Interviewer: The target is a HEAT repeat domain-containing protein from Streptomyces.

Target sequence: MRDTDLGVRAGAAESLSVSLDRTAAVTEAFLDLLDDDNQLLRLEAACALARRDDPRTDQAYERVGPLGPGFEDDHRVSEHWRYHWRRRTEGS

Starting binder sequence: SNLIELLAIEAKKQIPIARKAAREFAKATGKTEKKEKQKELLEALDNLFDAADDLRIEAKTDPGNQDAKRVLKEGFGALNKAYKQIEEAN

Designer: Every structure and outcome here is a prediction, with no measurement behind it.

Interviewer: The first trial is I to M at position 86. Does this variant hold the target more tightly?

Designer: Seemingly yes, in the prediction. Both side chains pack on the target's W85 from the binder's closing loop, but flexible methionine may fit the indole ring better. The binder's Q38 now reaches W85 as its N90 lets go, and its E87 gains polar links to the target's H84 and R88. This becomes the parent sequence.

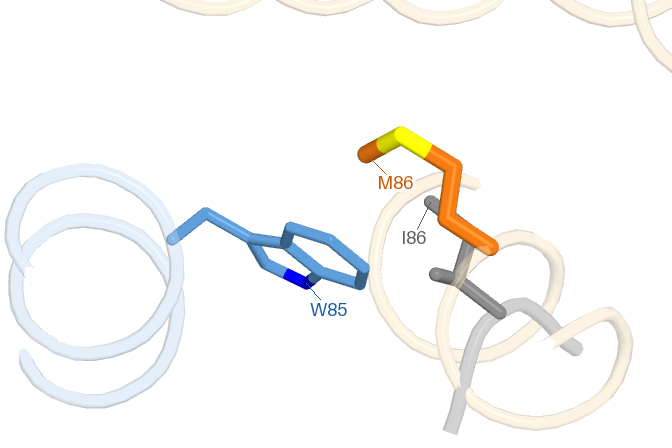
I to M at position 86 beside the target's W85, with the old side chain gray, the new one orange and target residues blue. The close-ups each come from a single predicted structure, whose polar contacts are dashed; some don't hold up in repeat predictions, and the text doesn't count them.

Interviewer: Explain what N to H at position 90 does to binding.

Designer: It leaves predicted binding about the same. Asparagine at the binder's tip only grazes the target's W85 and R88, while histidine rests against both. Extra contact at a chain end may be worth little. The parent sequence stays.

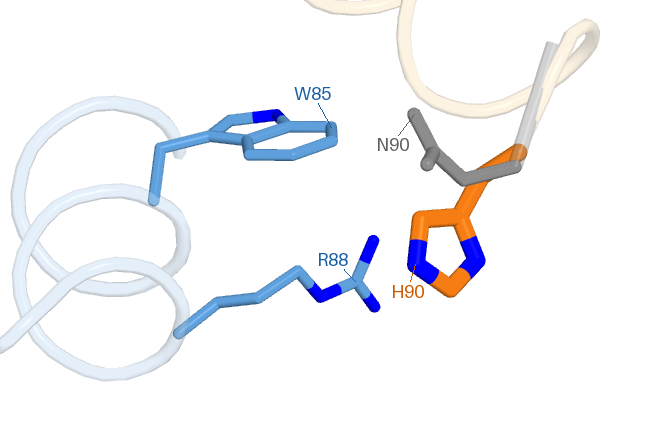
N to H at position 90, with the target's W85 and R88.

Interviewer: How would you characterise the impact of F to W at position 49 on the bound state?

Designer: The modelled bound state is essentially unaltered. Either ring, on the binder's second helix, covers the target's S78, E79 and R82. The binder's K84 gains contact with the target's W81, while its D50 loses a salt bridge to R82. The larger ring seems to fit without a net benefit, so phenylalanine stays.

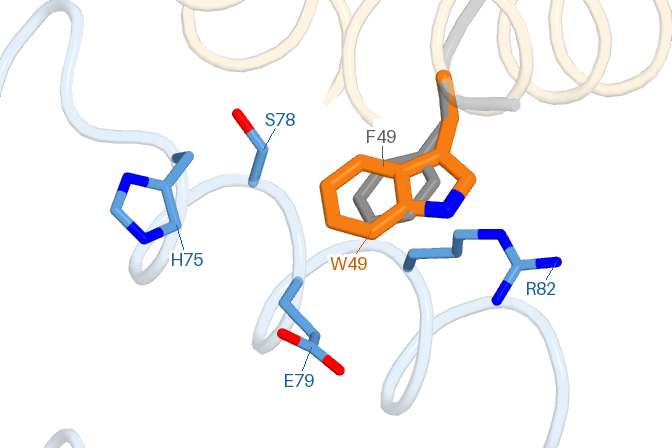
F to W at position 49, with the target's H75, S78, E79 and R82.

Interviewer: Label the variant with P to K at position 16 and M to I at position 86 as gain, loss or neutral.

Designer: A predicted loss. Position 16, in the first helix, has no steady target contact with either residue. Isoleucine still meets the target's W85, but the binder's Q38 leaves that ring and its E87 loses the hydrogen bond to the target's H84. Undoing the earlier substitution is the likely cause, though lysine may contribute.

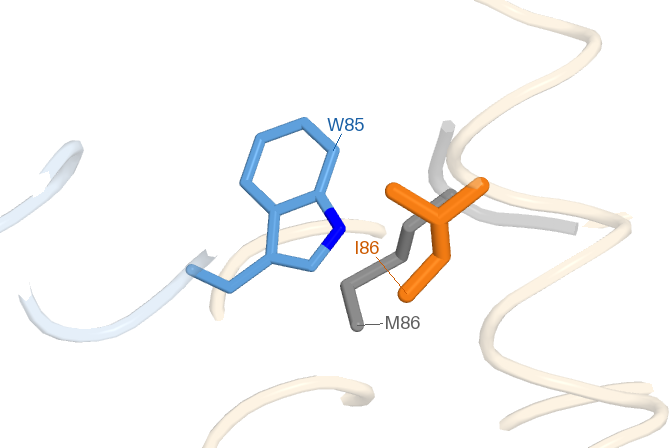
M to I at position 86, with the target's W85.

Interviewer: Does L to F at position 79 weaken or strengthen binding?

Designer: It weakens predicted binding. Phenylalanine in the third helix touches the target's S78, as leucine does. However, the binder's Q38 and M86 come off the target's W85, and its Y83 comes off R82. The bulkier ring may disturb how its neighbours sit.

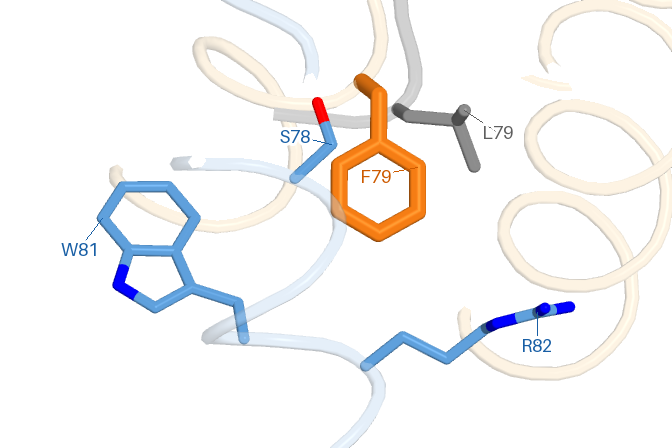
L to F at position 79, with the target's S78, W81 and R82.

Interviewer: Do Q to I at position 38 and L to D at position 79 weaken the interaction?

Designer: Yes, the predicted interaction is far weaker. In the parent sequence, Q38 lies on the target's W85 and L79 on its S78. The variant has no reliable bound arrangement, so its contacts cannot be read. Putting a charge in place of a packed leucine could be costly, but the two effects are not separated.

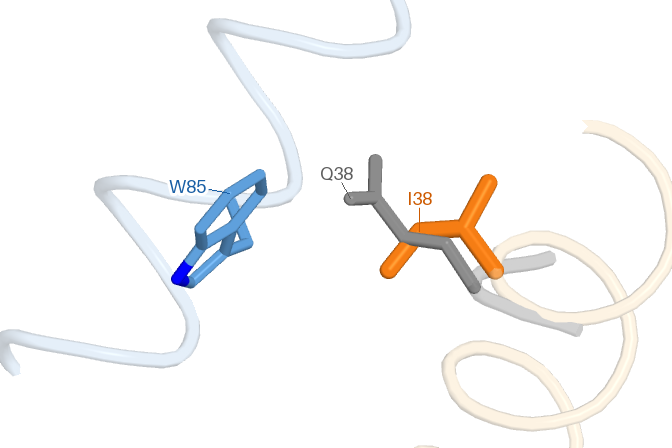
Q to I at position 38, overlaid on the parent sequence's pose, with the target's W85.

Interviewer: Does the variant with M to V at position 86 hold on more tightly?

Designer: Seemingly not; its modelled grip loosens. Valine still touches the target's W85, but the binder's Q38 contact there disappears, as do its E87 links to H84 and R88. Valine and isoleucine both branch close to the backbone, which suggests that this spot prefers methionine's longer, unbranched chain.

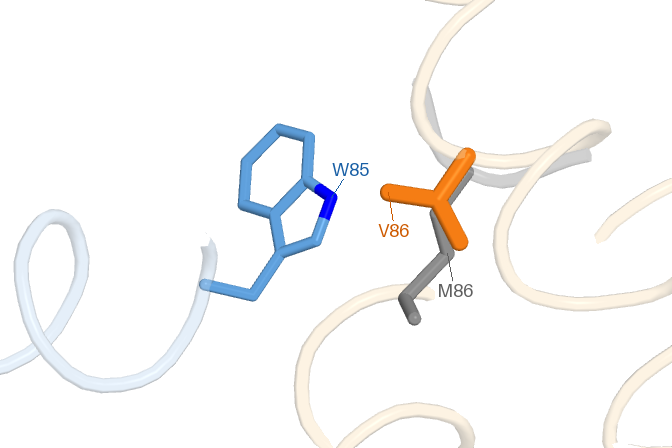
M to V at position 86, with the target's W85.

Interviewer: What does F to M at position 76 do to binding?

Designer: Predicted binding barely changes. Phenylalanine in the third helix lies against the target's D73, H75 and S78, and methionine keeps D73 and H75. An aromatic ring appears dispensable if another nonpolar group covers the patch. The parent sequence is retained.

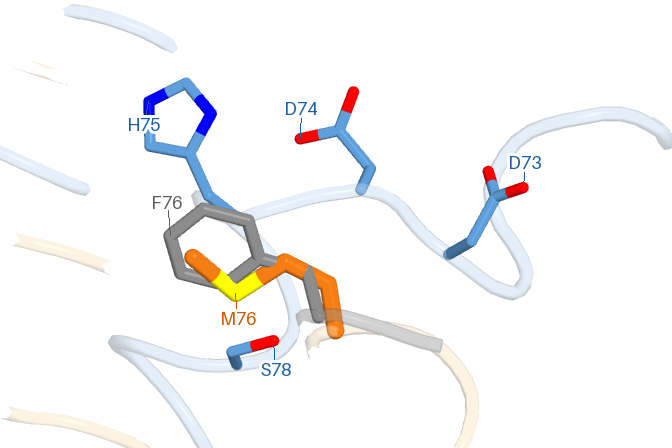
F to M at position 76, with the target's D73, D74, H75 and S78.

Interviewer: How does N to S at position 80 affect the bound state?

Designer: The computed bound state is destabilised. From the third helix, asparagine hydrogen-bonds to the backbone of the target's E72, D74 and S78, and to the S78 side chain. Serine keeps only a bond to S78 and is probably too short to reach the target's loop. A new backbone bond from the binder's F76 to S78 does not make up for it.

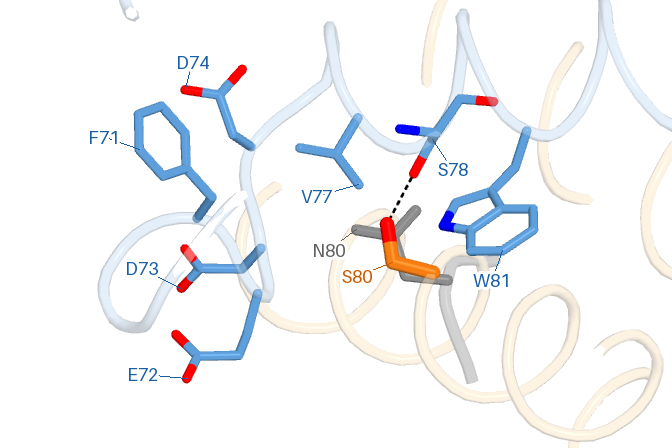
N to S at position 80, with the target's F71 to D74, V77, S78 and W81.

Interviewer: Is Y to V at position 83 a gain, a loss or neutral?

Designer: A loss, as predicted. Tyrosine in the third helix spans the target's W81, R82 and W85, whereas valine reaches only W81. The binder's L42 and L45 pick up W81, but its Q38 and M86 lose W85. A small side chain apparently cannot replace that broad aromatic surface.

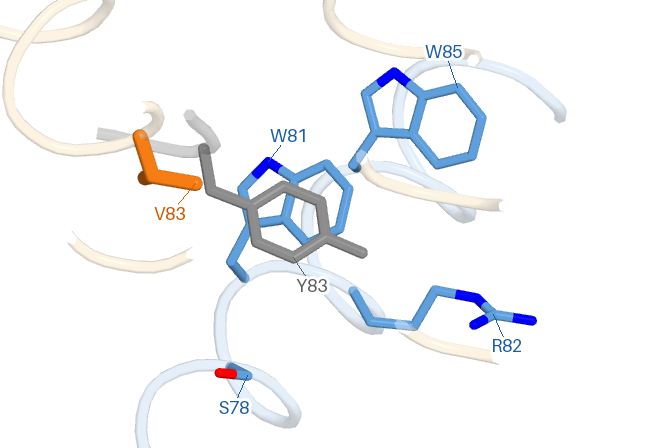
Y to V at position 83, with the target's S78, W81, R82 and W85.

Interviewer: Do Q to R at position 38 and D to F at position 46 weaken or strengthen binding?

Designer: They greatly weaken it in the model, and no dependable placement emerges. Both sit in the second helix, where Q38 touches the target's W85 and D46 only brushes its R82 and R86. Adding a positive charge and removing a negative one may suit this arginine-rich face poorly, but neither can be blamed alone.

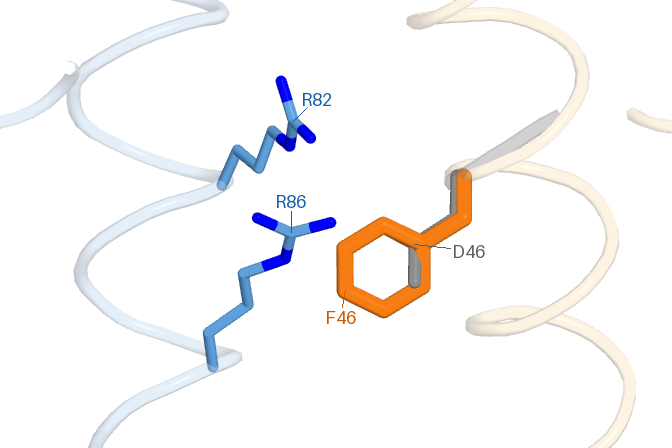
D to F at position 46, overlaid on the parent sequence's pose, with the target's R82 and R86.

Interviewer: Do F to E at position 49 and E to D at position 87 weaken the interaction?

Designer: Yes, the predicted interaction weakens. Glutamate at 49 still touches the target's S78 and R82, but trades packing on E79 for a hydrogen bond to its backbone. The shorter aspartate at 87 keeps the target's W81 and loses H84 and R88. Replacing a ring with an acid near E79 is a plausible cost, although this pair cannot establish it.

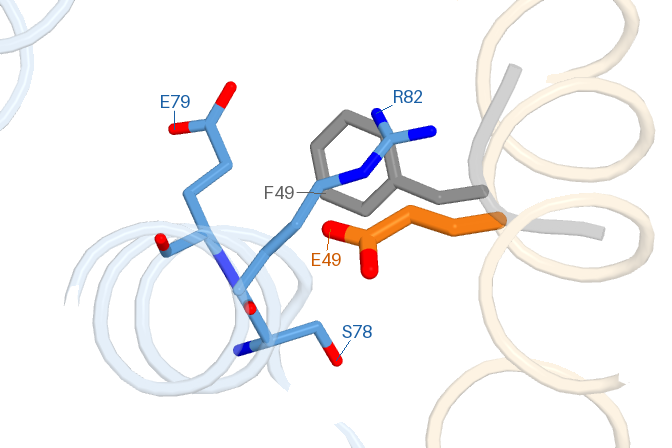
F to E at position 49, with the target's S78, E79 and R82.

Interviewer: Does the variant with F to R at position 76 grip more tightly?

Designer: Seemingly not; the predicted grip loosens. Arginine touches the target's D73 and H75 without forming a salt bridge, and the binder's N80 loses its bond to the D74 backbone. Methionine touches the same pair without penalty, so the charge may be the problem.

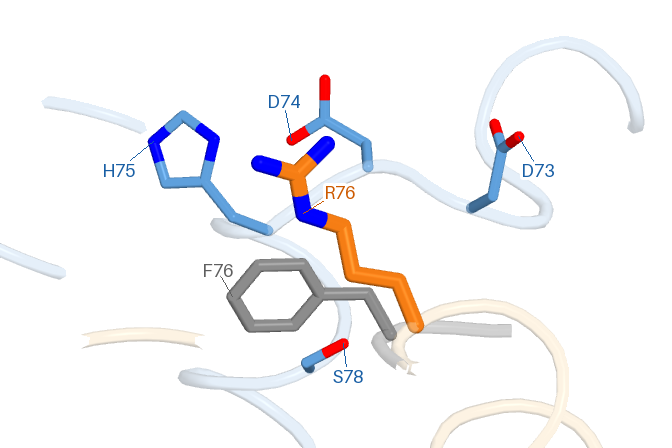
F to R at position 76, with the target's D73, D74, H75 and S78.

Interviewer: Explain what D to E at position 53 and E to P at position 87 do to binding.

Designer: Together they enhance predicted binding, and this becomes the parent sequence. Either acid at 53, in the second helix, forms a salt bridge with the target's R51 while lying near the like-charged E79. Proline at 87 gives up the contacts with the target's W81, H84 and R88, so those links are evidently not essential. The contacts do not explain the gain, and neither substitution can take sole credit.

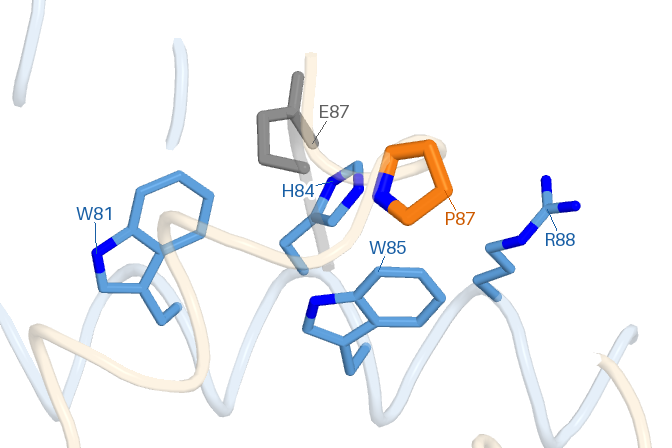
E to P at position 87, with the target's W81, H84, W85 and R88.

Interviewer: What is the impact of K to R at position 73 on the bound state?

Designer: It is practically unaltered in the prediction. Both long, positive side chains lean from the third helix onto the target's D73, so the exchange offers little that is new. Lysine stays.

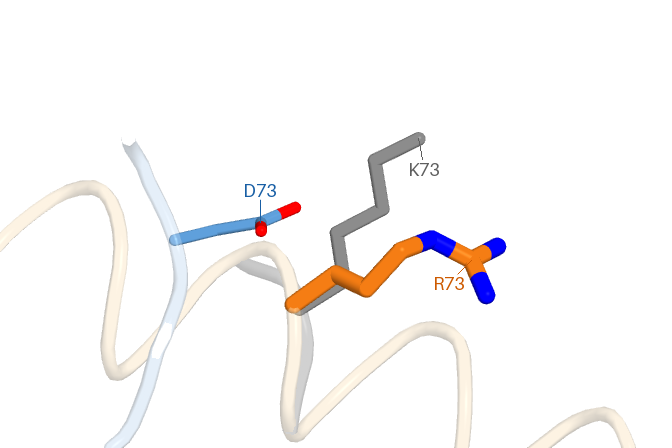
K to R at position 73, with the target's D73.

Interviewer: Would you label R to V at position 56 a gain, a loss or neutral?

Designer: A large predicted loss. Arginine in the second helix forms a salt bridge with the target's E14 and both hydrogen-bonds to and packs against H75, despite the positive R51 nearby. Valine makes no lasting contact, and the binder shifts position. The arginine probably acts as an anchor.

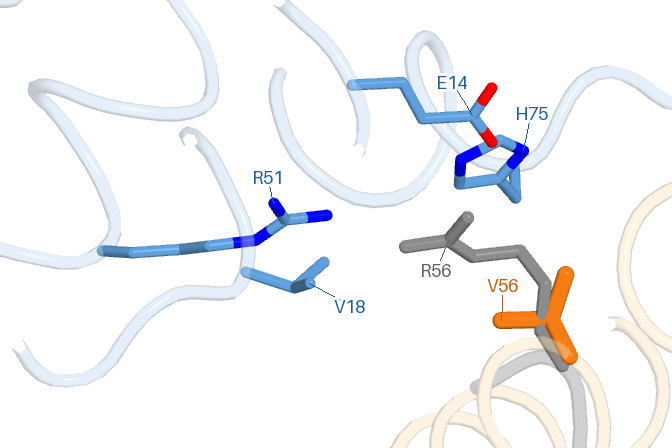
R to V at position 56, with the target's E14, V18, R51 and H75.

Interviewer: Do D to E at position 50 and Y to L at position 83 weaken or strengthen binding?

Designer: They sharply weaken computed binding. Yet glutamate keeps the salt bridge to the target's R82, and leucine still meets W81 and W85, so the contacts give no explanation. The valine result makes the missing aromatic ring a suspect, but the longer acid may also matter.

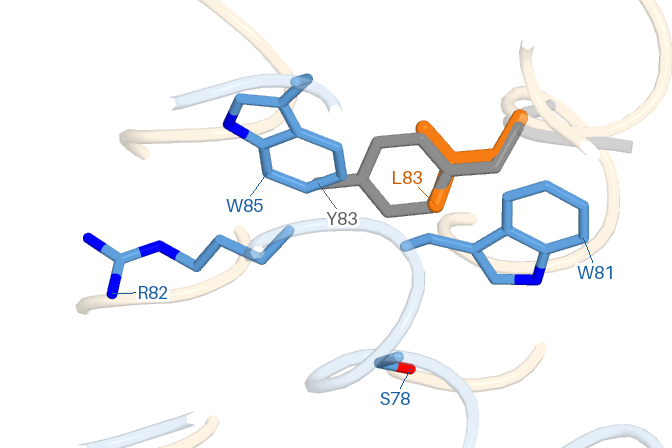
Y to L at position 83, with the target's S78, W81, R82 and W85.

Interviewer: Does N to Q at position 80 weaken the interaction?

Designer: No, the predicted interaction is essentially unaffected. Glutamine gives up the bonds to the target's D74 and S78 and bonds to the backbone of F71 and E72. Unlike serine, it still reaches the loop, which seems to matter more than the exact partners. Asparagine stays.

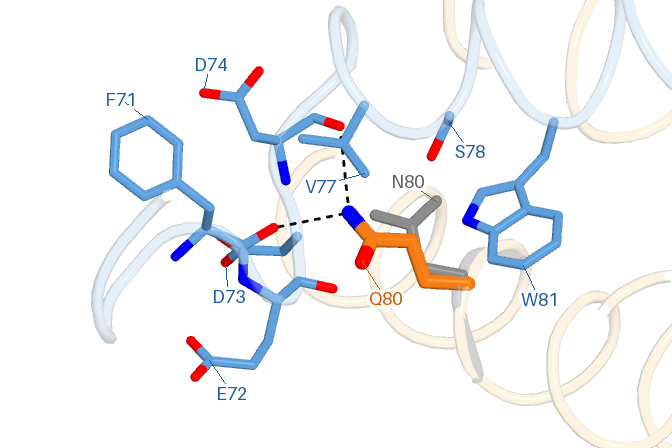
N to Q at position 80, with the target's F71 to D74, V77, S78 and W81.

Interviewer: Which design comes out best overall?

Designer: The one carrying I to M at position 86, D to E at position 53 and E to P at position 87. It is predicted to bind far better than the start, with a confidently modelled interface.

Final binder sequence: SNLIELLAIEAKKQIPIARKAAREFAKATGKTEKKEKQKELLEALDNLFDAAEDLRIEAKTDPGNQDAKRVLKEGFGALNKAYKQMPEAN

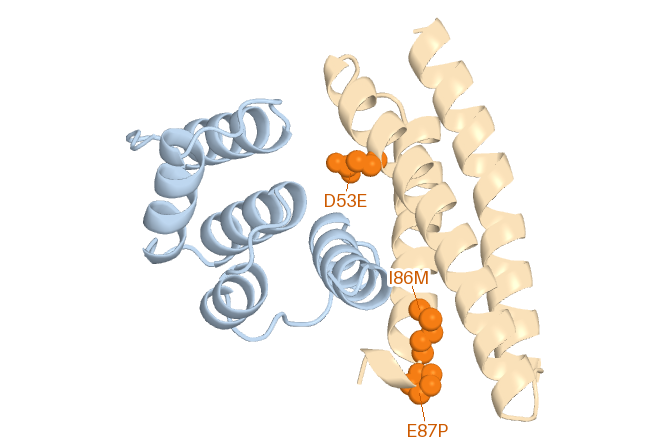
The final complex, with the target pale blue, the binder pale orange and side chains that differ from the start as orange spheres.

Interviewer: What does this target want from a binder?

Designer: The predictions favor nonpolar cover for the target's W81 and W85, with tyrosine at binder position 83 and methionine at 86, joined by L42 on W85. They favor an aromatic ring at 49, a large nonpolar side chain at 76, and an amide at 80 that reaches the target's loop backbone.

Arginine at 56 appears central, holding the target's E14 and H75. The best design also pairs the binder's K60 with E14, its D46 and D50 with R82, its E53 with R51, and its E88 with R88, though these pairings are not tested singly.

The predictions argue against small side chains at 56, 80 and 83, valine or isoleucine at 86, arginine at 76 and phenylalanine at 79. Acids at 49 or 79 and the loss of D46 also look risky, but that evidence comes only from paired substitutions.